Engineering a nanobody against a PNKP phosphatase domain protein

The target is a polynucleotide kinase PNKP phosphatase domain-containing protein, with the sequence: MNVNELPEAELFDMDGTLCDVRGIRHYVTPPMRDFHAFHMASAFCPPHPEVVERVHEARAKGRKAIIVTARMARYRTVTRKWLEGCEIPFDGIWMRANDDLRKDYVVKKEILTRIRLQYRVVKAHDDNPAVIRLWQEEGIETEIVPGWDDQFTGLPLPGSPEDLARKGL

The starting nanobody is: QVQLVESGGGLVQSGDSLRLSCTASGRTSSIFIMGWYRQAPGKRRELVADIFVDDTTKYADSVKGRFTISRDNTKDTVYLQMNSLKPEDTAVYYCNARIVASPEQYWGKGTQVTVSS

Structure prediction before any mutation:
């Protein structure tokens, strides 16, 4: 099929793009480096409203909204529940295979190759500089979502003893 | 908005069992965690058990091996099976729900569990 005849798609990253993870980055920076805790805590992070608006705009143009995330597939349920609970429509979720420890841009390059079999990718939304370079090198218009360099906000994990004490429970 | 209704509390003797139920209504599709907390007189409210959307569970050390949290996915209902009850388990038990994308928690009105010696 001619690539110009494929349905148009826009790509949306999760962490730092749709999902505002600035409050939980301490889980994945030294010394903690607990990626499981990070991904479970991400369920409580708010969406970036402006990126959610981009999803709705893409779909209003007749484009598919495809989620492309470096989260391992074991976090599919967390990711899907968050999207549904935020009422964010999507046409697919592509994830890192479990136990694939390659850098995010390598994983996302492989995912892009597979997506391009079915879609013409016309735009991508991402915050990770290395992944942004990938999209740009692939000739994809890229919207940069700010916040990559922001630091931990200091809020405790929801439901922890510290969180309950702060809320007077 | 999520509403939670507990049932199943009561007065029992030491060693007895009770099963608490909590049914959620409203925007239940956004629920990520449901759980049980308890508060004894003069004490802080404490976690008893949580169940996550992927069915993983957490328990307070004081109830491990005696209490079991479970969920009926078709009814938006979670259960707390409480076996080998002790007077120390006497408390108001509260159902809790935490939703995606928010720090807010939703609470039931609580159900009294009283364990006599």
């Amino acid at each position: 099929m001619n690539v110009n005849e494929l349905p148009e798609a826009e790509l949306f990253d999760m962490d730092g793009t749709l999902c505002d993870v600035r409050g939980i980055r301490h889980y994945v920076t030294p010394p903690m480096r607990d990626f499981h805790a990070f991904h479970m805590a991400s369920a409580f992070c708010p969406p970036h409203p402006e990126v959610v608006e981009r999803v709705h705009e893409a779909r209003a143009k007749g484009r598919k909204a495809i989620i492309v995330t470096a989260r391992m597939a074991r976090y599919r349920t967390v990711t899907r529940k968050w999207l549904e609970g935020c009422e964010i429509p999507f046409d697919g979720i592509w994830m890192r295979a479990n136990d694939d420890l390659r850098k995010d841009y390598v994983v996302k390059k492989e995912i892009l190759t597979r997506i391009r079999l079915q879609y013409r990718v016309v735009k991508a939304h991402d915050d990770n500089p290395a992944v942004i370079r990938l999209w740009q090198e692939e000739g994809i218009e890229t919207e940069i979502v700010p916040g990559w360099d922001d630091q931990f906000t200091g809020l405790p994990l929801p439901g922890s003893p510290e969180d309950l004490a702060r809320k007077g429970l | 908005q999520v509403q939670l209704v507990e049932s199943g509390g009561g007065l029992v003797q030491s060693g007895d069992s009770l099963r608490l139920s909590c049914t959620a209504s409203g925007r239940t599709s956004s629920i990520f965690i449901m759980g049980w907390y308890r508060q004894a007189p003069g004490k802080r409210r404490e976690l008893v058990a949580d169940i996550f959307v992927d069915d993983t569970t957490k328990y307070a050390d004081s109830v491990k091996g005696r209490f079991t949290i479970s969920r009926d996915n078709t009814k938006d209902t979670v259960y707390l099976q409480m076996n080998s009850l002790k007077p120390e388990d006497t408390a108001v038990y509260y159902c809790n729900a935490r939703i995606v994308a928010s720090p807010e928690q939703y609470w039931g009105k609580g159900t009294q569990v009283t364990v006599s010696s």

Numbering runs sequentially along each chain, without an antibody scheme, and residues are the nanobody's unless assigned to the target. All structures and binding outcomes here are computational estimates, with no measurement behind them.

The starting design sits across two target helices, one carrying Met40, Ala43 and Phe44, the other Thr77, Val78, Lys81, Trp82 and Gly85. Its three binding loops cover this largely nonpolar surface, with polar contacts from CDR1 and CDR3. Each variant is built on the current lead, the best design so far, and compared with it.

The first variant combines Ser29 to Glu with Gln105 to Met. Ser29, in CDR1, makes a backbone hydrogen bond to target Lys81, while Gln105, in CDR3, has no stable contact. The pair is predicted to be very harmful. No reliable binding mode emerges, leaving the cause unclear.

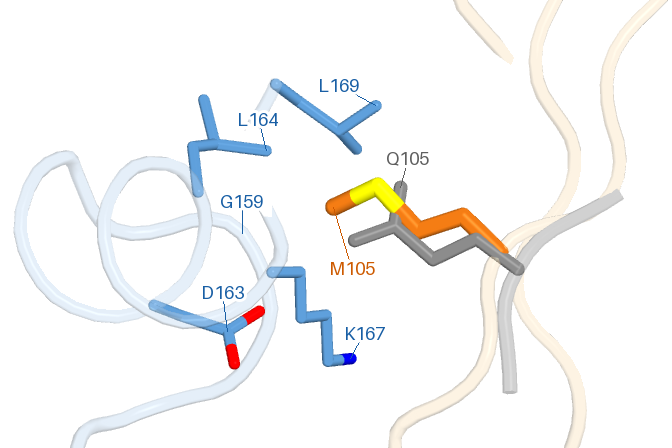
Gln105 to Met, overlaid on the lead's pose near target Leu164 and Lys167, with the old side chain gray, the new one orange and target residues blue. The close-ups each come from a single predicted structure, whose polar contacts are dashed; the description keeps to bonds found in a majority of the models.

The next variant changes Ser29 to Asn, at the same bond to target Lys81, and Thr56 to Ser, at a CDR2 position without a lasting contact. It outperforms the starting design in silico and becomes the lead. Asn29 keeps the bond and Ser56 stays free, so the contacts do not explain the gain.

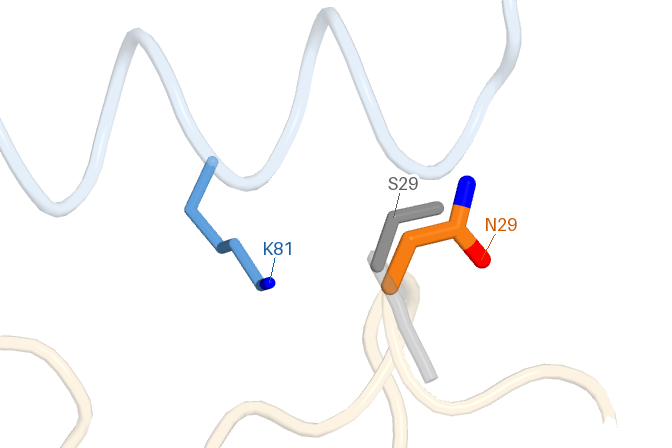
Ser29 to Asn beside target Lys81.

Val100 to Leu and Ser102 to Asp both alter CDR3. Val100 rests against target Lys81, Trp82 and Gly85, and Ser102 shares a backbone hydrogen bond with target Phe44. This variant underperforms badly in silico. The nanobody binds in a different pose, with Leu100 against target Ala41 and Phe44 and hydrogen bonding through its backbone to target His26 and Tyr27. The longer side chain or the added charge may not fit the original site.

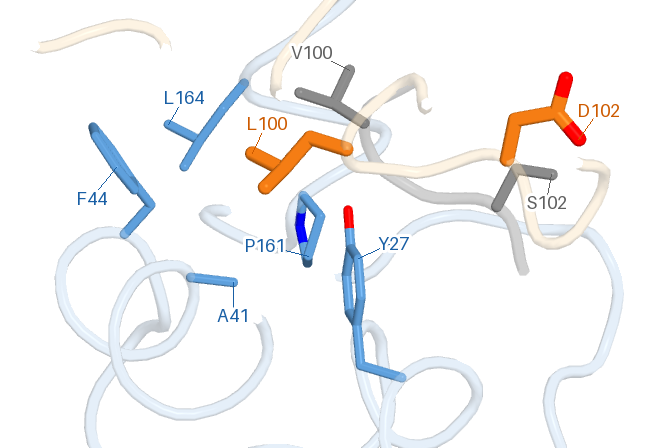
Val100 to Leu and Ser102 to Asp near target Tyr27, Ala41 and Phe44, with the lead overlaid on the variant's pose.

In CDR2, Phe52 to Tyr adds a hydroxyl to the ring lying on target Met40, and Asp54 to His replaces an acid touching target Thr77. Together they are predicted to do great harm. The model finds no trustworthy pose, and their effects cannot be separated.

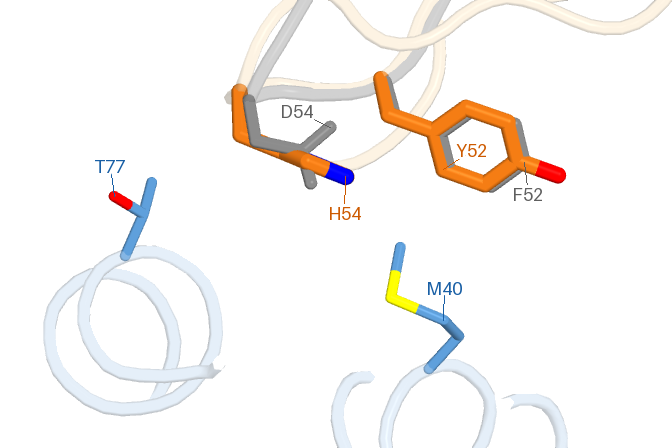
Phe52 to Tyr and Asp54 to His, overlaid on the lead's pose by target Met40 and Thr77.

Arg27 to Ser and Asp54 to Asn each remove a charge. Arg27, in CDR1, forms a salt bridge with target Glu87, and Asp54 contacts target Thr77. The variant severely underperforms in silico and has no well-defined pose. Serine cannot make the salt bridge, though the change at 54 could matter as much.

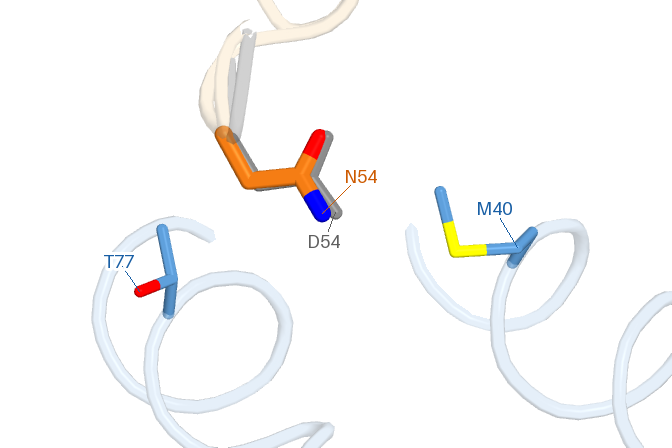
Asp54 to Asn, overlaid on the lead's pose near target Met40 and Thr77.

Phe52 to Asp removes the ring from target Met40. It is paired with Ala101 to Gly, at a CDR3 residue whose backbone bonds to that of target Ala43. The combination is predicted to be helpful, and both mutations are carried forward. Asp52 only grazes target Met40, while Gly101 retains the bond, which needs no side chain. The ring appears dispensable, but no new contact accounts for the improvement.

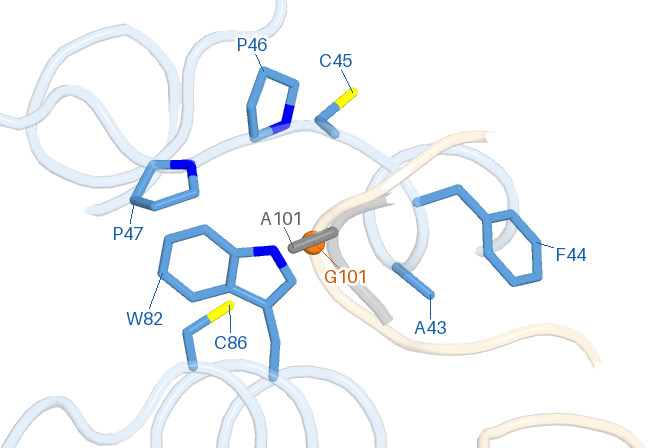
Ala101 to Gly near target Ala43, Phe44 and Trp82.

Asn29 to Phe and Phe32 to Ile follow, both in CDR1. Asn29 holds the bond to target Lys81, and Phe32 nestles among target Met40, Ala43, Phe44 and Val78. The prediction is that they are highly harmful, and no dependable complex forms. Isoleucine may fill this hydrophobic patch poorly, or a ring may be too bulky at 29.

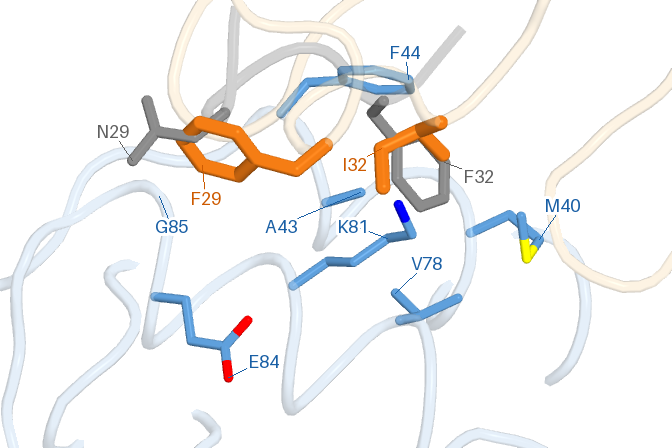
Phe32 to Ile and Asn29 to Phe near target Met40, Phe44, Val78 and Lys81.

Another variant takes Ser30 to His and Ser102 to Tyr. Ser30 lies against target Gly85, and Ser102 bonds to the backbone of target Phe44. It underperforms by a wide margin in silico. His30 still meets target Gly85, but Tyr102 loses its bond, Asn29 releases target Lys81, and Asp54 leaves target Thr77. The two rings may keep the loops from seating closely.

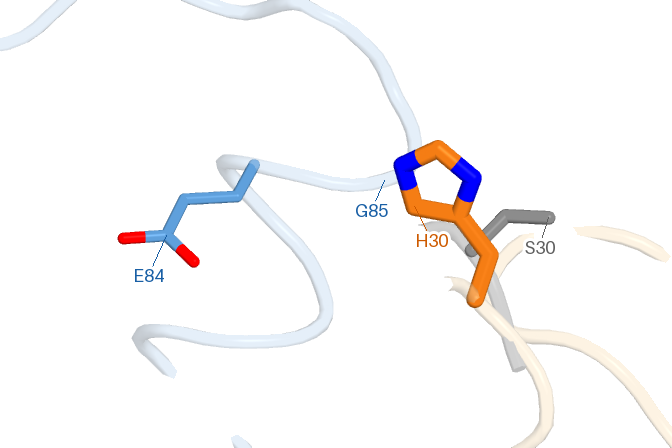
Ser30 to His beside target Glu84 and Gly85.

Phe32 to Val shrinks the side chain in the hydrophobic patch, while Ser102 to Arg lengthens the residue bonded to target Phe44. These mutations are predicted to be very harmful. Arg102 preserves the bond, but Val32 touches only target Ala43 and Phe44, and Asp54 again leaves target Thr77. Valine is probably too short to reach target Met40 and Val78.

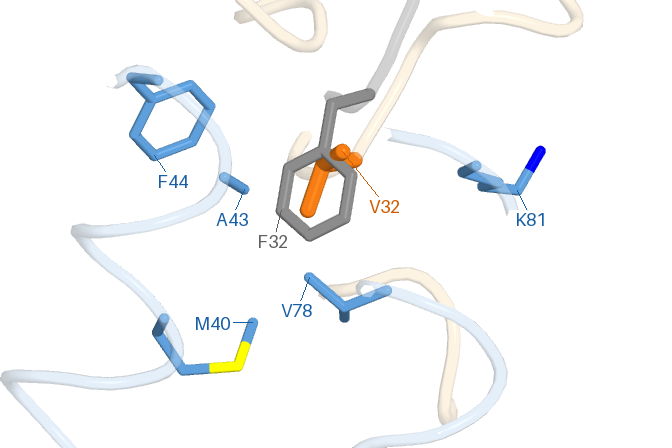
Phe32 to Val among target Met40, Ala43, Phe44 and Val78.

Two reversions, Asp52 to Phe and Gly101 to Ala, come with Pro103 to Leu and Gln105 to Ser. In the current lead, Asp52 skims target Met40, Gly101 bonds to target Ala43, Pro103 brushes target Phe44, and Gln105 has no steady partner. The variant outperforms the lead in silico and replaces it, with all four mutations.

Phe52 returns to target Met40, Ala101 keeps its bond, and Ser105 lightly touches target Lys167. Leu103 packs against target Leu155 and Pro158 and makes a backbone hydrogen bond to target Lys167. Framework residue Tyr37 now contacts target Gly159 and Leu164, hydrogen bonding to the glycine's backbone. Engaging this second nonpolar surface is the likely benefit, although no single mutation is isolated.

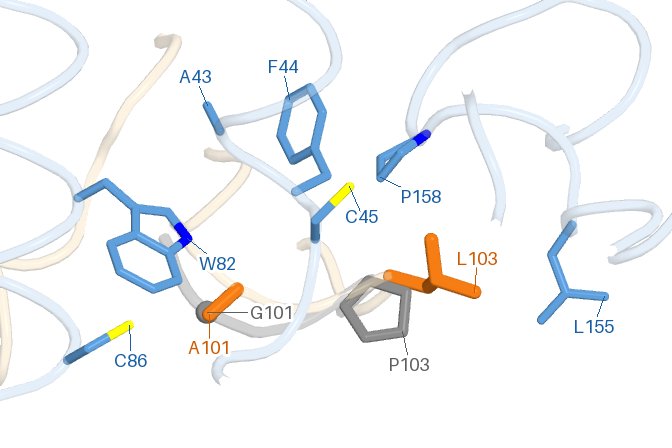
Gly101 to Ala and Pro103 to Leu near target Ala43, Leu155 and Pro158, with the preceding lead overlaid on the variant's pose.

Ser30 to Asn, Phe32 to Tyr, Val100 to Ala and Ser105 to Tyr are then made together. Ser30 grazes target Lys81 and Gly85, Ser105 grazes target Lys167, and Phe32 and Val100 pack against the two helices. The set is predicted to be severely harmful, yielding no credible pose. A hydroxyl in the hydrophobic patch and a gap at 100 are both plausible causes.

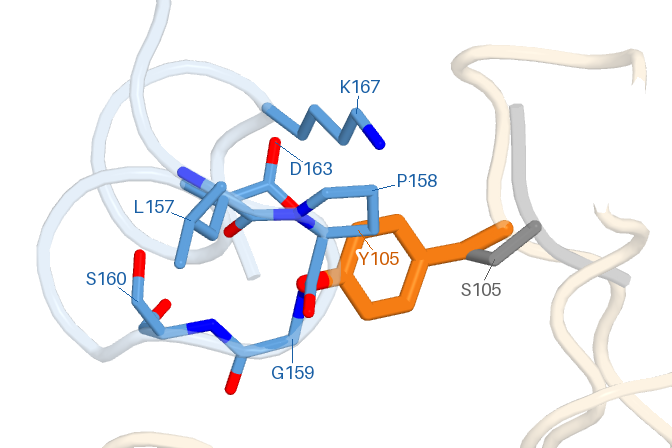
Ser105 to Tyr, overlaid on the lead's pose near target Pro158, Asp163 and Lys167.

Ile31 to Val trims a CDR1 residue that scarcely meets target Lys81, and Phe32 to Val removes the ring from the hydrophobic patch. In silico, the variant underperforms. Val31 keeps its light contact, whereas Val32 again misses target Met40 and Val78, making the lost ring the likelier cause.

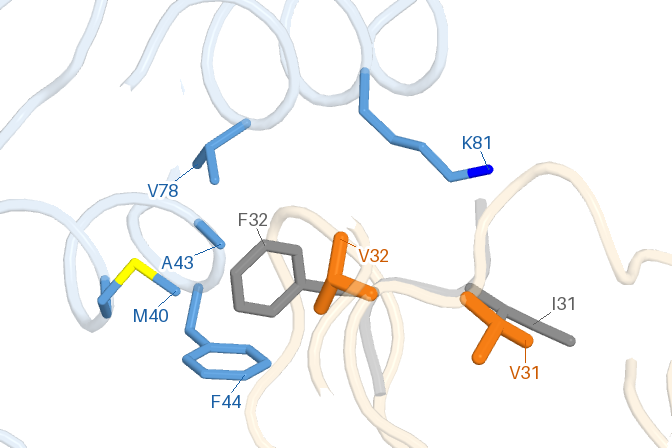
Phe32 to Val and Ile31 to Val near target Met40, Phe44, Val78 and Lys81.

Val100 to Phe enlarges the side chain against target Lys81, Trp82 and Gly85, and Ser102 to Arg adds a charge at the bond to target Phe44. The predicted effect is very harmful. No convincing pose remains, perhaps because CDR3 lies too close to the helices to accommodate such bulk.

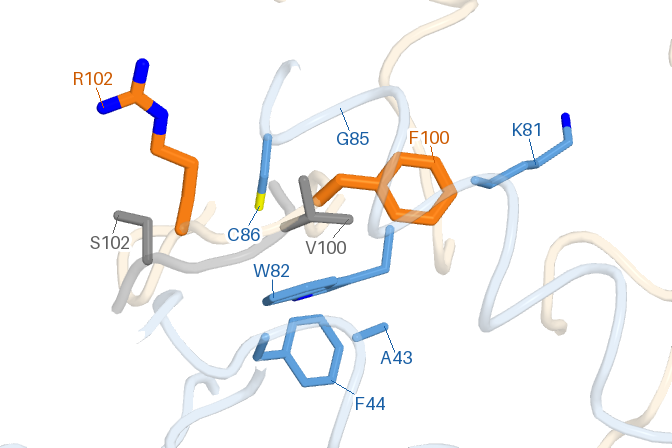
Val100 to Phe and Ser102 to Arg near target Phe44, Lys81, Trp82 and Gly85.

Ile31 to Tyr is combined with Phe52 to Met, replacing a glancing contact with target Lys81 and the ring on target Met40. This variant greatly underperforms in silico, and its placement is uncertain. Because an earlier lead tolerated Asp52, suspicion falls more on the large Tyr31, but this remains unproven.

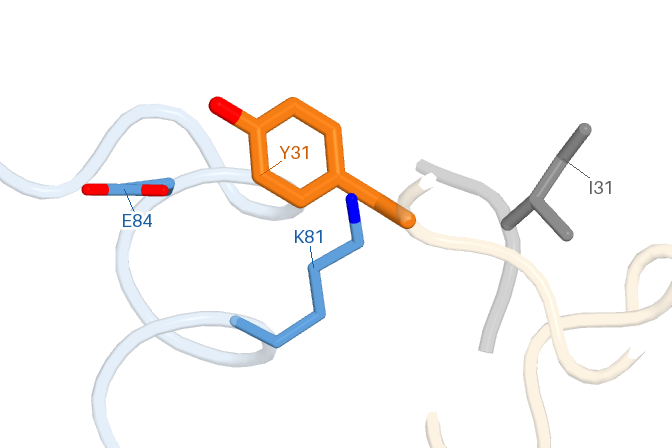
Ile31 to Tyr, overlaid on the lead's pose near target Lys81 and Glu84.

Ala101 to Met and Leu103 to Ala redistribute bulk along CDR3. Ala101 bonds to target Ala43, while Leu103 engages target Leu155, Pro158 and Lys167. The exchange is predicted to be strongly harmful. Met101 keeps the bond and adds contacts with target Pro46, Pro47 and Cys86, but Ala103 and Tyr37 both disengage. The added packing apparently cannot make up for losing the second surface.

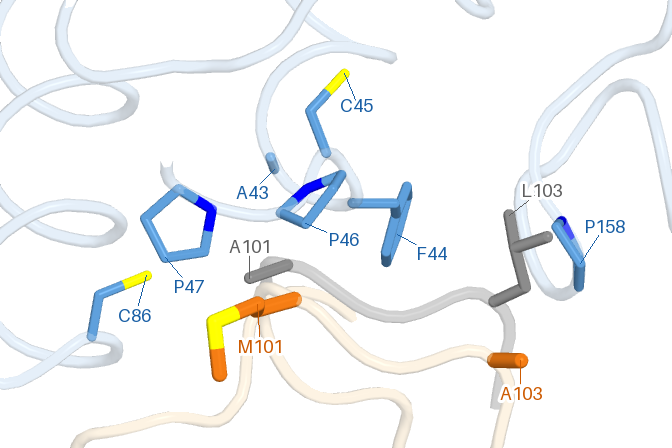
Ala101 to Met and Leu103 to Ala near target Pro46, Pro47, Cys86 and Pro158.

Ser30 to Val makes a light contact with target Lys81 and Gly85 nonpolar, while Val100 to Thr puts a hydroxyl against target Lys81, Trp82 and Gly85. The variant underperforms in silico. Its pose shifts: Val30 packs on target Glu84 and Gly85, Thr100 bonds to the backbone of target Lys81, and Arg27 and Asn29 bond to target Glu84. However, Arg27 loses a hydrogen bond to target Gly85, and Tyr37 leaves target Gly159. New hydrogen bonds may not repay the displacement.

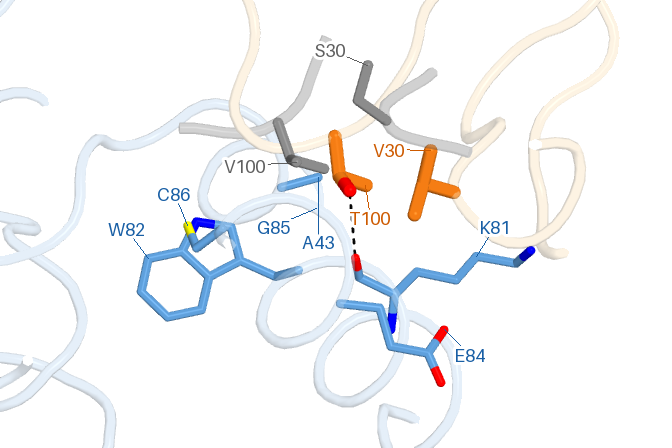
Val100 to Thr and Ser30 to Val near target Lys81, Trp82, Glu84 and Gly85.

Phe32 to Val and Leu103 to Ala shorten both the residue in the hydrophobic patch and the one on target Leu155 and Pro158. They are predicted to be very harmful. Val32 gains target Lys81 but loses Met40 and Val78, and Ala103 retains only target Pro158. Arg98 trades its packing on target Pro158 for a hydrogen bond to Gly159, which Tyr37 leaves. Both surfaces are probably underfilled.

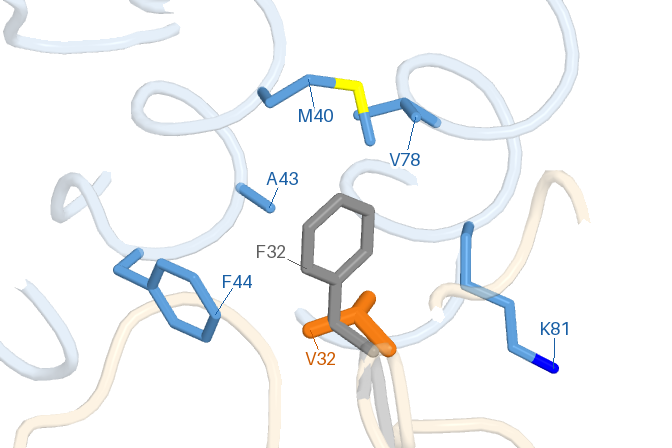
Phe32 to Val near target Met40, Phe44, Val78 and Lys81.

The best design overall carries Ser29 to Asn, Thr56 to Ser, Pro103 to Leu and Gln105 to Ser. It far outperforms the start in silico and has a confidently modelled interface. Its sequence is: QVQLVESGGGLVQSGDSLRLSCTASGRTNSIFIMGWYRQAPGKRRELVADIFVDDSTKYADSVKGRFTISRDNTKDTVYLQMNSLKPEDTAVYYCNARIVASLESYWGKGTQVTVSS

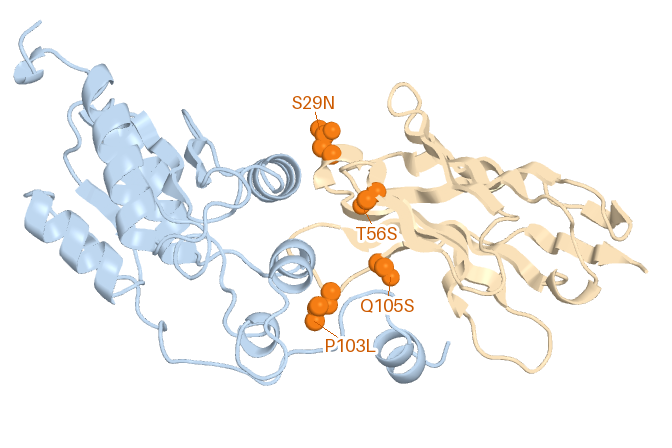
The final complex, with the target pale blue, the nanobody pale orange and side chains that differ from the start as orange spheres.

The predictions favor a nanobody that covers two nonpolar surfaces on this target. On the paired helices, they favor phenylalanine at 32 to span target Met40, Ala43, Phe44 and Val78, and a compact valine at 100 against target Lys81, Trp82 and Gly85. Small residues at 101 and 102 suit the backbone pairing with target Ala43 and Phe44. Arg27 and Asn29 add hydrogen bonds along the edge, Val53 and Asp54 meet target Thr77, and position 52 accepts phenylalanine or aspartate in the combinations tried.

On the second surface, they favor leucine at 103 against target Leu155 and Pro158, supported by Arg98, with framework Tyr37, Arg45 and Trp107 covering target Gly159, Leu164 and Leu169. They disfavor shrinking 32 or 103, changing the size or polarity of 100, and placing bulky or charged residues at 29 to 31 or 102. Since every variant combines mutations, these preferences are inferences, firmest where the same contacts are repeatedly lost.